# Designing a minibinder against a bacterial universal stress protein

A phenylalanine flanked by two leucines makes a greasy patch in one loop of this bacterial universal stress protein. Together with a nearby strand and helix, it forms the site for an 80-residue minibinder. Every structure here is a prediction, and every judgment about binding comes from those models, with no measurement behind it.

Target: MKILLAVDGSPCSKLAIDSIATRAWPTETLFKVITVLEPFHPELAGWHSGYVPLAIEAQQERLDEATTLVEETAERLWQCLKAEEKQLTADSKPVAIEVLEGNVKERIVECAREWHADMIVMGSHGRQGIEKLFLGSVSQAVLTEAPCSVEIVKRNSEK

Starting binder: GLYDEDEYDTIWKNKDGDLYLILINYKTNEVKAYPIKLDEDDGSYEYDEDEFYTEQVSKEDLYKNLHEIIEKAIEEIKAQ

The predicted pose of the binder on its target:
């Protein structure tokens, strides 16, 4: 079974990680943790070409943060999976990671298709949205367009 | 407000493309499923609170068999 976990560091994303980490999975289950960076477009923001070096620096900082996010998420997930499997074989595979760049919903769906994911797991909202009966725009698009099963993990808000 | 720290909600798309709200309560070991409709214009979803399937399972089953329990709940609500 191949599980694609899409993360962005939001509270809903952290709940999705916890949901995966607290389950027993078949021994041959493979995990991949991804995040997607949207490109910065200085020309669309009214910046002239003299600001391009600052835009490159800002993008590298975002890439470094995204890399840290997927590395820490994968390490946390691996430690939980390893703690549950006292009978790990020499062929046990670590959690794969990738930082993608582009349109968030498109890269998630494309990655799921190319990797042949059986399921996508993600949070319902990004860093700016937390609503009980609503899904974020990325979650809606993934539910509509994904070639596989999808699990959207929501914050348990006030009852 | 009070939090139920052992309960969470998930939205599931099954292999047929149908959508469900799945409530998992780790305090009571209950799994509840509702069919839902998503409004693609604003991202809201709705469900009939009276149209559901529920099952209480063992704590060990929630841990070991959650995926199968959810798939069963979806099949049971579809059969209603």
């Amino acid at each position: 079974m191949k599980i694609l976990l899409a993360v962005d560091g939001s509270p809903c994303s952290k709940l999705a990680i916890d949901s995966i980490a607290t389950r027993a999975w078949p021994t041959e289950t493979l995990f991949k943790v991804i995040t997607v960076l949207e490109p910065f477009h200085p020309e669309l923001a009214g910046w002239h070409s003299g600001y391009v070096p600052l835009a490159i620096e800002a993008q590298q900082e975002r890439l470094d943060e995204a890399t840290t996010l997927v590395e820490e998420t994968a390490e946390r997930l691996w430690q939980c999976l390893k703690a549950e499997e006292k009978q790990l074989t020499a062929d046990s595979k670590p959690v794969a990671i990738e930082v993608l760049e582009g349109n968030v919903k498109e890269r998630i769906v494309e990655c799921a298709r190319e990797w042949h994911a059986d399921m996508i797991v993600m949070g319902s909202h990004g860093r700016q949205g937390i609503e009980k009966l609503f899904l974020g725009s990325v979650s809606q698009a993934v539910l509509t367009e994904a070639p596989c099963s999808v699990e959207i993990v929501k914050r348990n808000s006030e009852k | 407000g009070l939090y139920d720290e052992d309960e969470y909600d998930t939205i599931w798309k099954n292999k047929d493309g149908d959508l469900y709200l799945i409530l998992i309560n780790y305090k009571t070991n209950e799994v509840k499923a509702y069919p839902i409709k998503l409004d693609e214009d604003d991202g809201s979803y709705e469900y009939d609170e009276d149209e559901f399937y529920t099952e209480q399972v063992s704590k060990e089953d929630l841990y070991k068999n959650l995926h199968e329990i959810i798939e069963k709940a979806i099949e049971e609500i579809k059969a209603q």

The binder's first strand pairs with the target's strand from Val150 to Lys154, its fifth strand runs along the Phe134 loop, and its helix lies by the target's Arg23. Each step is compared with the best design so far. Mutated residues always belong to the binder, and the partners they touch belong to the target.

## The Phe134 loop

Step 1 is N14S/L38V/S44N. Asn14 grazes Ser149, Leu38 grazes Leu135 and Gln140, and Ser44 rests on Phe134. The variant scores level with the start, which is retained. Val38 settles against Leu135, while Ser14 and Asn44 keep their predecessors' partners, so little changes chemically.

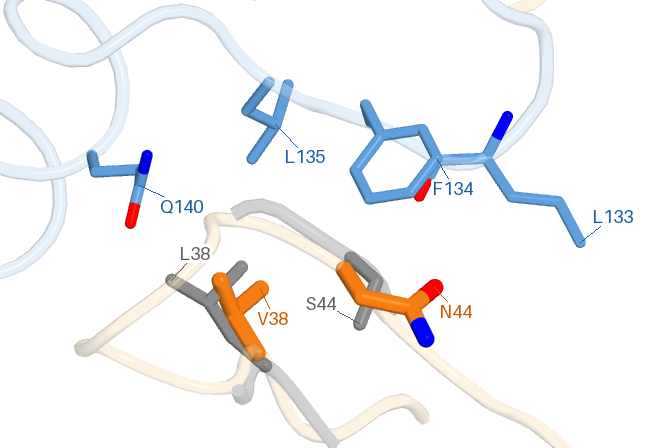
S44N and L38V near target Leu133, Phe134, Leu135 and Gln140, with old side chains gray, new ones orange and target residues blue. These views use one predicted model apiece and draw its polar contacts as dashes; some don't hold up in repeat predictions, and the text doesn't count them.

Step 2, L38N/Y45Q, replaces Leu38 again, along with Tyr45, which lies against Leu133, Leu135 and Lys154 and hydrogen-bonds to the loop's backbone. It underperforms badly in silico and is dropped. No reliable pose emerges; two polar amides may be a poor cover for this greasy patch.

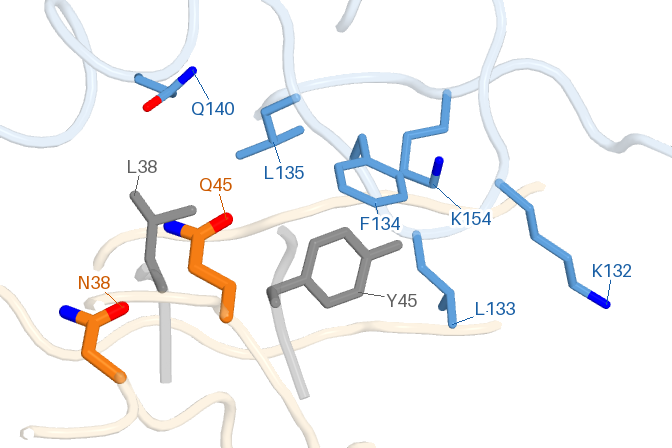
Y45Q and L38N, laid onto the earlier pose, near target Leu133, Phe134 and Leu135.

Step 3 tries D39L/D42Y. Both aspartates brush Gln140, and Asp42 also brushes Phe134. The predicted effect is neutral, and the start stays. Leu39 finds no steady partner and Tyr42 only skims the loop, so the added hydrophobic surface probably goes unused.

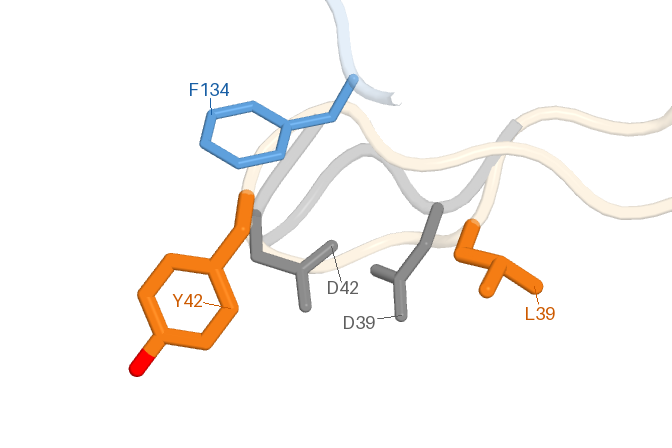
D42Y and D39L beside target Phe134.

In step 4, S44T/K64Y alters Ser44, on Phe134, and Lys64, at the edge of Ala24. The modelled interaction holds steady, and neither mutation is kept. Thr44 adds Leu133 and Tyr64 leans on Ala24, perhaps offset by a lost hydrogen bond from the binder's Gly43 to Gln140.

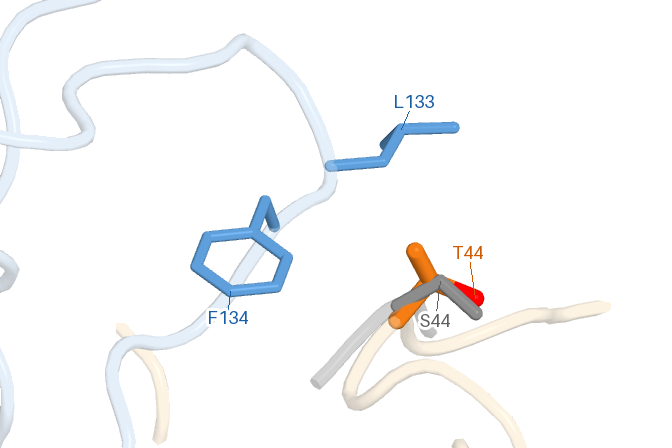
S44T beside target Leu133 and Phe134.

## The paired strand and the flanks of the site

Step 5 is I11L/Y63E. Ile11 nestles against Leu143, Ile152 and Lys154; Tyr63 covers Thr22 and Arg23 and bonds to Ala24 through its backbone. The variant scores below the start and is discarded. Leu11 trades Leu143 and Lys154 for Leu135, and Glu63 hardly reaches its neighbors. Either loss of packing could be responsible.

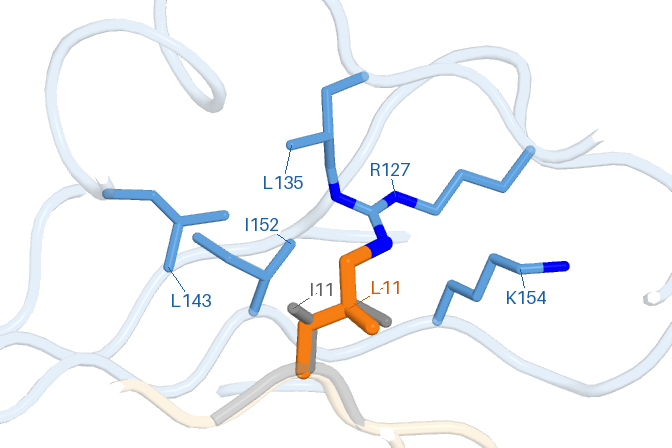
I11L among target Leu135, Leu143, Ile152 and Lys154.

Step 6, Y3D/Y63L, pairs another change at Tyr63 with one at Tyr3, which has no steady partner. The result is a tie in silico, leaving the start in place. Asp3 is also unengaged. Leu63 gives up the packing but keeps the backbone bond to Ala24, suggesting that the ring is dispensable here.

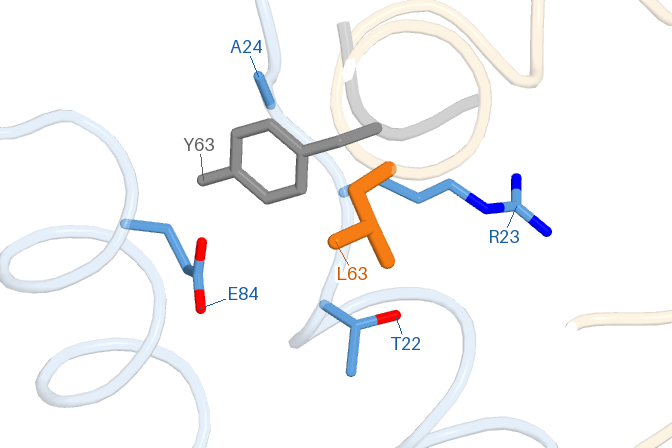
Y63L near target Thr22, Arg23 and Ala24.

Step 7, D42E/Y45R/H67F, changes Asp42 and Tyr45 at the target's loop, and His67, which touches Met119. It scores about the same and is set aside. Glu42 remains peripheral, Arg45 lies on Phe134 without the tyrosine's hydrogen bonds, and Phe67 reaches Met1 as well as Met119. New packing, including arginine's long stem, may make up for the lost bonds.

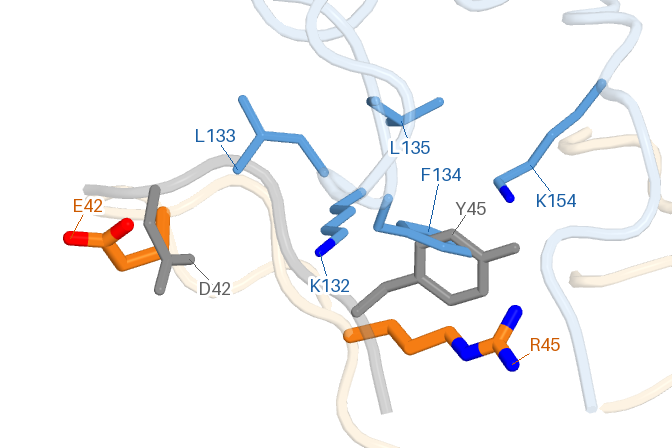
Y45R and D42E along the target loop from Lys132 to Leu135.

Step 8 is Y3F/D6G, at two binder loop residues without steady target contacts. The variant outperforms the start in silico and becomes the best design so far. Phe3 now lies against Asp18 and Ser19 on the target's helix, plausibly easier without a hydroxyl to desolvate. Gly6 has no partner but may help the loop bend, so the credit cannot be divided.

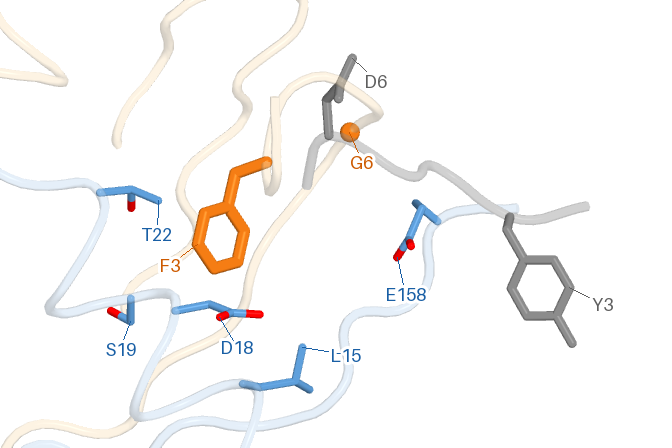
Y3F and D6G near target Leu15, Asp18 and Ser19, with the old binder laid onto the new pose.

Step 9 tries Y8E/Y63L. Tyr8 rests on Val153, while Tyr63, still by Thr22 and Arg23, now also hydrogen-bonds to Glu84. The predicted effect is negative, and the pair is rejected. Leu63 keeps only its backbone bond. Glu8 bonds to Ser19 and forms a salt bridge with Arg155, but leaves Val153 and brings its charge close to Glu151. Since Y63L was tolerated earlier, Glu8 is the likelier cause.

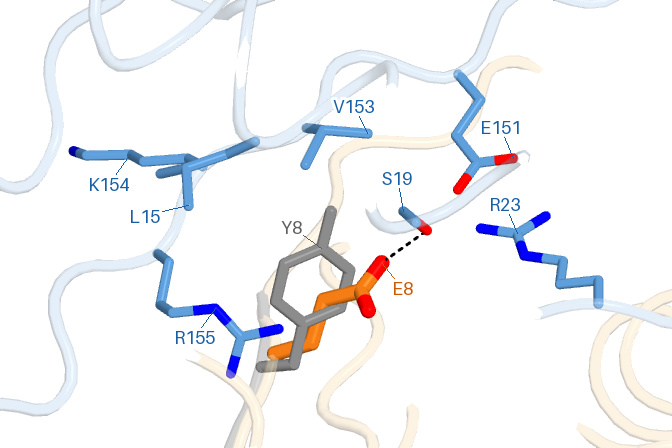
Y8E near target Ser19, Glu151, Val153 and Arg155.

Step 10 is F3Y/E7Q/I11W. Phe3 sits on the target's helix, Glu7's backbone bonds to Asn156, and Ile11 fits among Leu135, Leu143, Ile152 and Lys154. The modelled interaction gets much weaker, so all three are dropped. There is no dependable pose to inspect. Tryptophan may overfill the space at position 11, and undoing Y3F may add to the cost.

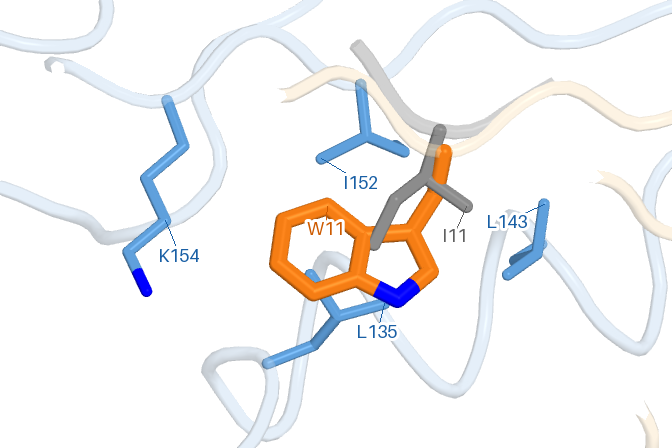
I11W among target Leu135, Leu143, Ile152 and Lys154.

Step 11, I11F/K13L, changes Ile11 together with Lys13, which lies along Leu143 and Val150 and hydrogen-bonds to the backbones of Leu143, Ala146 and Val150. It scores far below the best design so far and is abandoned. The model cannot place it confidently. A ring at position 11 may again crowd the strand, and leucine lacks lysine's hydrogen-bonding tip.

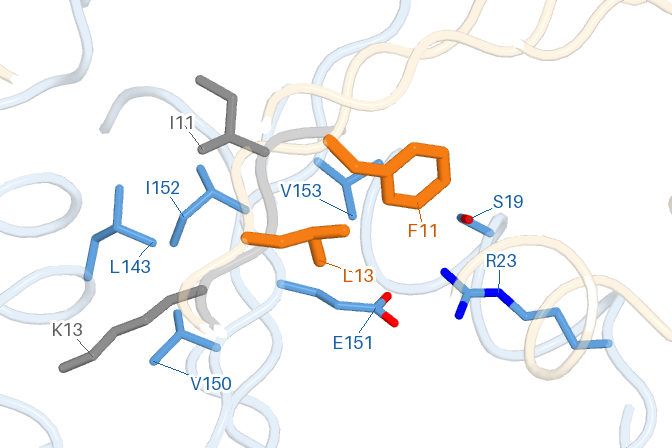
I11F and K13L near target Leu143, Val150 and Ile152.

Step 12, K13Y/L19V/L66M, revisits Lys13 and alters Leu19, which grazes Leu143, and Leu66, which rests on Arg23. The predicted effect is negligible, and nothing is carried forward. Val19 and Met66 keep those partners, but the pose shifts, with Tyr13 spreading over Met119 and Ser149 to Glu151. Fresh packing apparently can replace the lysine's bonds.

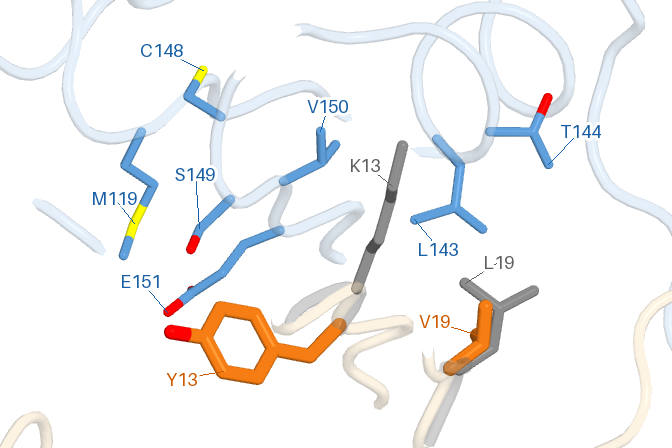
K13Y and L19V near target Met119, Leu143, Ser149, Val150 and Glu151.

## Around Lys154 and Glu151

Step 13 is E7N/D9Q. Glu7 bonds to Asn156 through its backbone; Asp9 touches Asn156 and pairs with the backbone of Lys154. The modelled interaction gets stronger, making this the best design so far. Asn7 only brushes Asn156, but Gln9 adds a hydrogen bond to Lys154, and the binder's Tyr8 gains bonds to Arg23 and Glu151. These polar contacts may explain the gain, though neither mutation is tested alone.

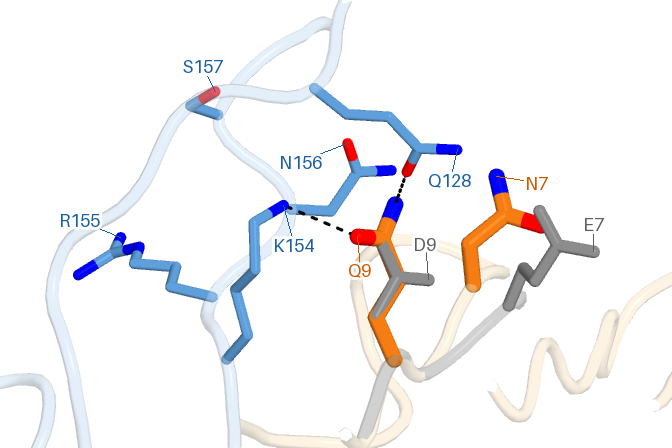
D9Q and E7N near target Lys154, Arg155 and Asn156.

Step 14 tries W12K/L23Q/S44T. Trp12 covers Met119 and Glu151, Leu23 has no steady target contact, and Ser44 touches Lys132 and Phe134. The predicted effect is strongly negative, and the variant is discarded. No trustworthy pose results. Thr44 was tolerated before, so suspicion falls on losing the broad indole ring or on Gln23 unsettling the binder's fold.

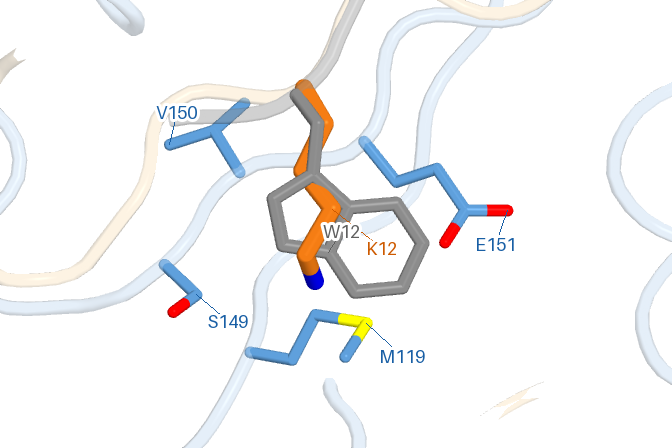
W12K near target Met119 and Glu151.

Step 15 is Y8A/S44T/E49S. Tyr8 lies on Ser19 and Val153 and hydrogen-bonds to Ser19, Arg23 and Glu151. Ser44 sits by Phe134, and Glu49 contacts Glu131 despite their like charges. This variant underperforms by a wide margin in silico and is not kept. Its pose is uncertain, but alanine can supply neither tyrosine's packing nor its hydroxyl, making it the leading suspect.

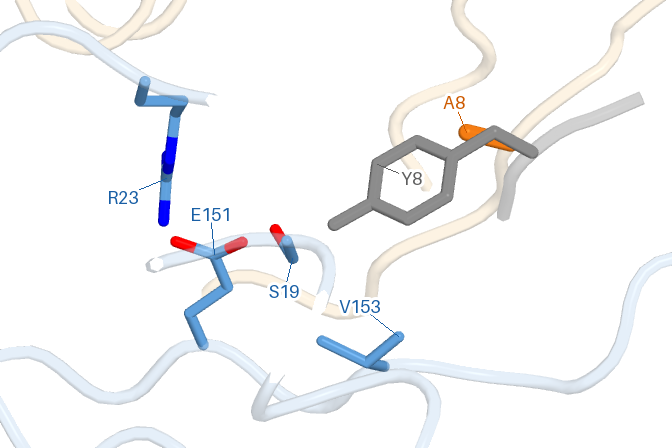
Y8A near target Ser19, Arg23, Glu151 and Val153.

In step 16, Q9K/D39S replaces Gln9, bonded to Lys154, and Asp39, which skims Lys132. The modelled interaction weakens sharply, so the step 13 design stays. The binder has no convincing placement. Both changes make it more positive near target lysines, and repulsion between its Lys9 and the target's Lys154 is a reasonable guess.

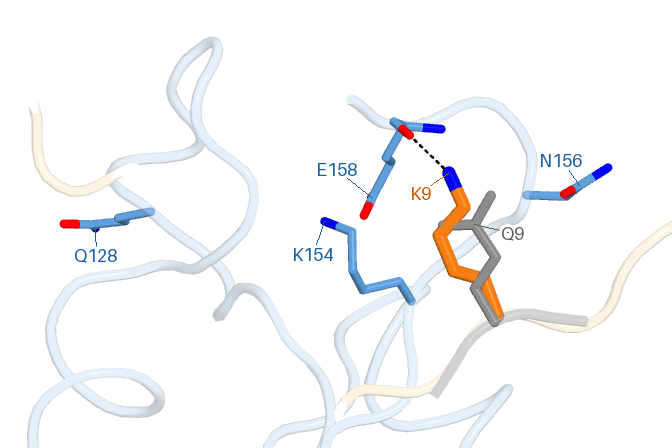
Q9K near target Lys154, Asn156 and Glu158.

Step 17 is L2I/Q9D/T10V. Leu2 touches Asp18 and Ser19, Gln9 bonds to Lys154, and Thr10 rests against Glu151. The variant scores far above the best design so far and takes its place. Ile2 reaches Leu15 and Asp18, the restored Asp9 keeps the backbone pairing, and Val10 stays on Glu151. The binder's Tyr8 also gains Leu15. Better cover of that leucine, valine's preference for strands and an acid near Lys154 could all contribute.

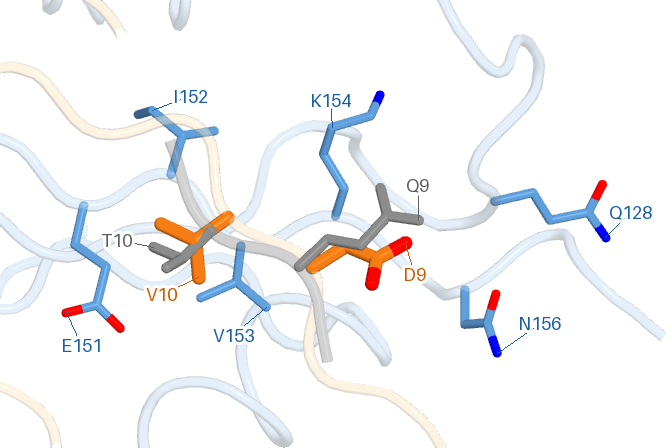
Q9D and T10V along the target strand from Glu151 to Lys154.

## The rim of the interface

Step 18, E46D/Q56E, changes two binder strand residues with no steady target partners. It underperforms heavily in silico and is dropped. Neither new residue engages the target, although the binder's Tyr8 loses Leu15 and its bond to Glu151. The contacts do not explain so large a fall.

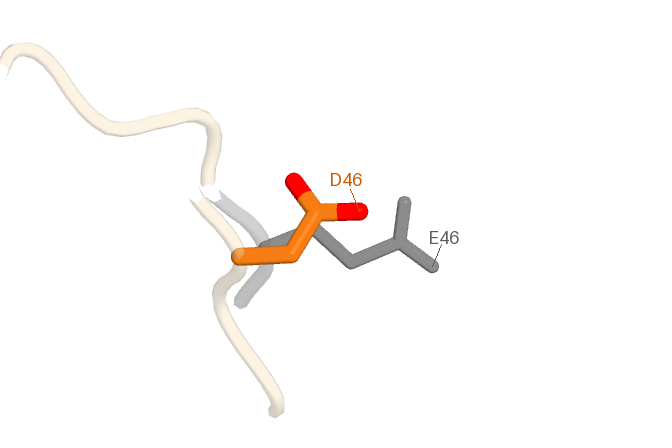
E46D, with no target residue close enough to be drawn.

Step 19 is N7E/Y63N. Asn7 now rests on Asn156, and Tyr63 only grazes Thr22 and Arg23. The variant scores far lower and is rejected. Glu7 adds a backbone bond to Asn156 and Asn63 remains marginal, while the binder's Tyr8 again loses its bond to Glu151 and its Ile11 leaves Lys154. A slightly displaced strand is possible, but the cause is unclear.

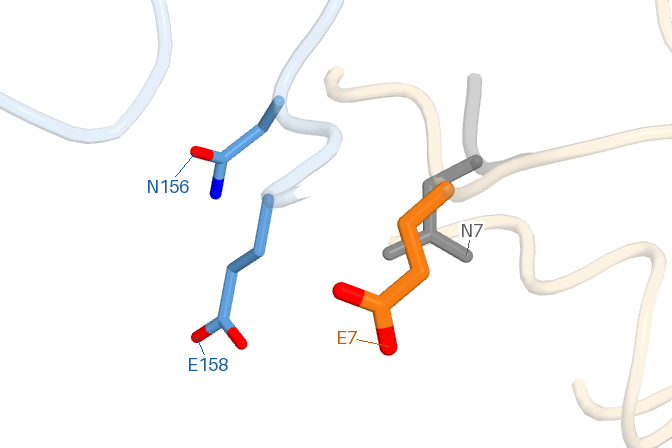
N7E near target Asn156 and Glu158.

## The whole interface

The overall best design comes from step 17 and carries L2I/Y3F/D6G/E7N/T10V relative to the start. It far outperforms the start in silico, with a confidently predicted interface.

Final binder: GIFDEGNYDVIWKNKDGDLYLILINYKTNEVKAYPIKLDEDDGSYEYDEDEFYTEQVSKEDLYKNLHEIIEKAIEEIKAQ

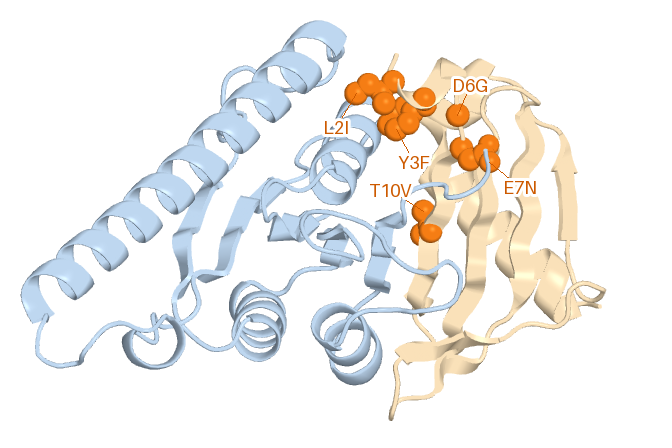
The final complex, with the target pale blue, the binder pale orange and side chains that differ from the start as orange spheres.

The predictions favor a binder strand paired with the target's Val150 to Lys154. Along it, they favor a tyrosine at position 8 that both packs and hydrogen-bonds, aspartate or glutamine at 9, valine at 10, a compact isoleucine at 11 against Leu135 and Leu143, and tryptophan at 12 over Met119. Lys13 reaches the target's backbone, though tyrosine is tolerated in a shifted pose. Asparagine is favored at position 7.

On either side, the models favor hydrophobic residues at binder positions 2 and 3 over the target's Leu15, and a large side chain at 45, tyrosine or possibly arginine, on the Phe134 loop. Because mutations came in groups, the cautions are inferences: avoid rings at 11, an acid or a tiny residue at 8, lysine at 9 or 12, and polar amides at both 38 and 45. Even positions that never touch the target cannot be assumed free to change.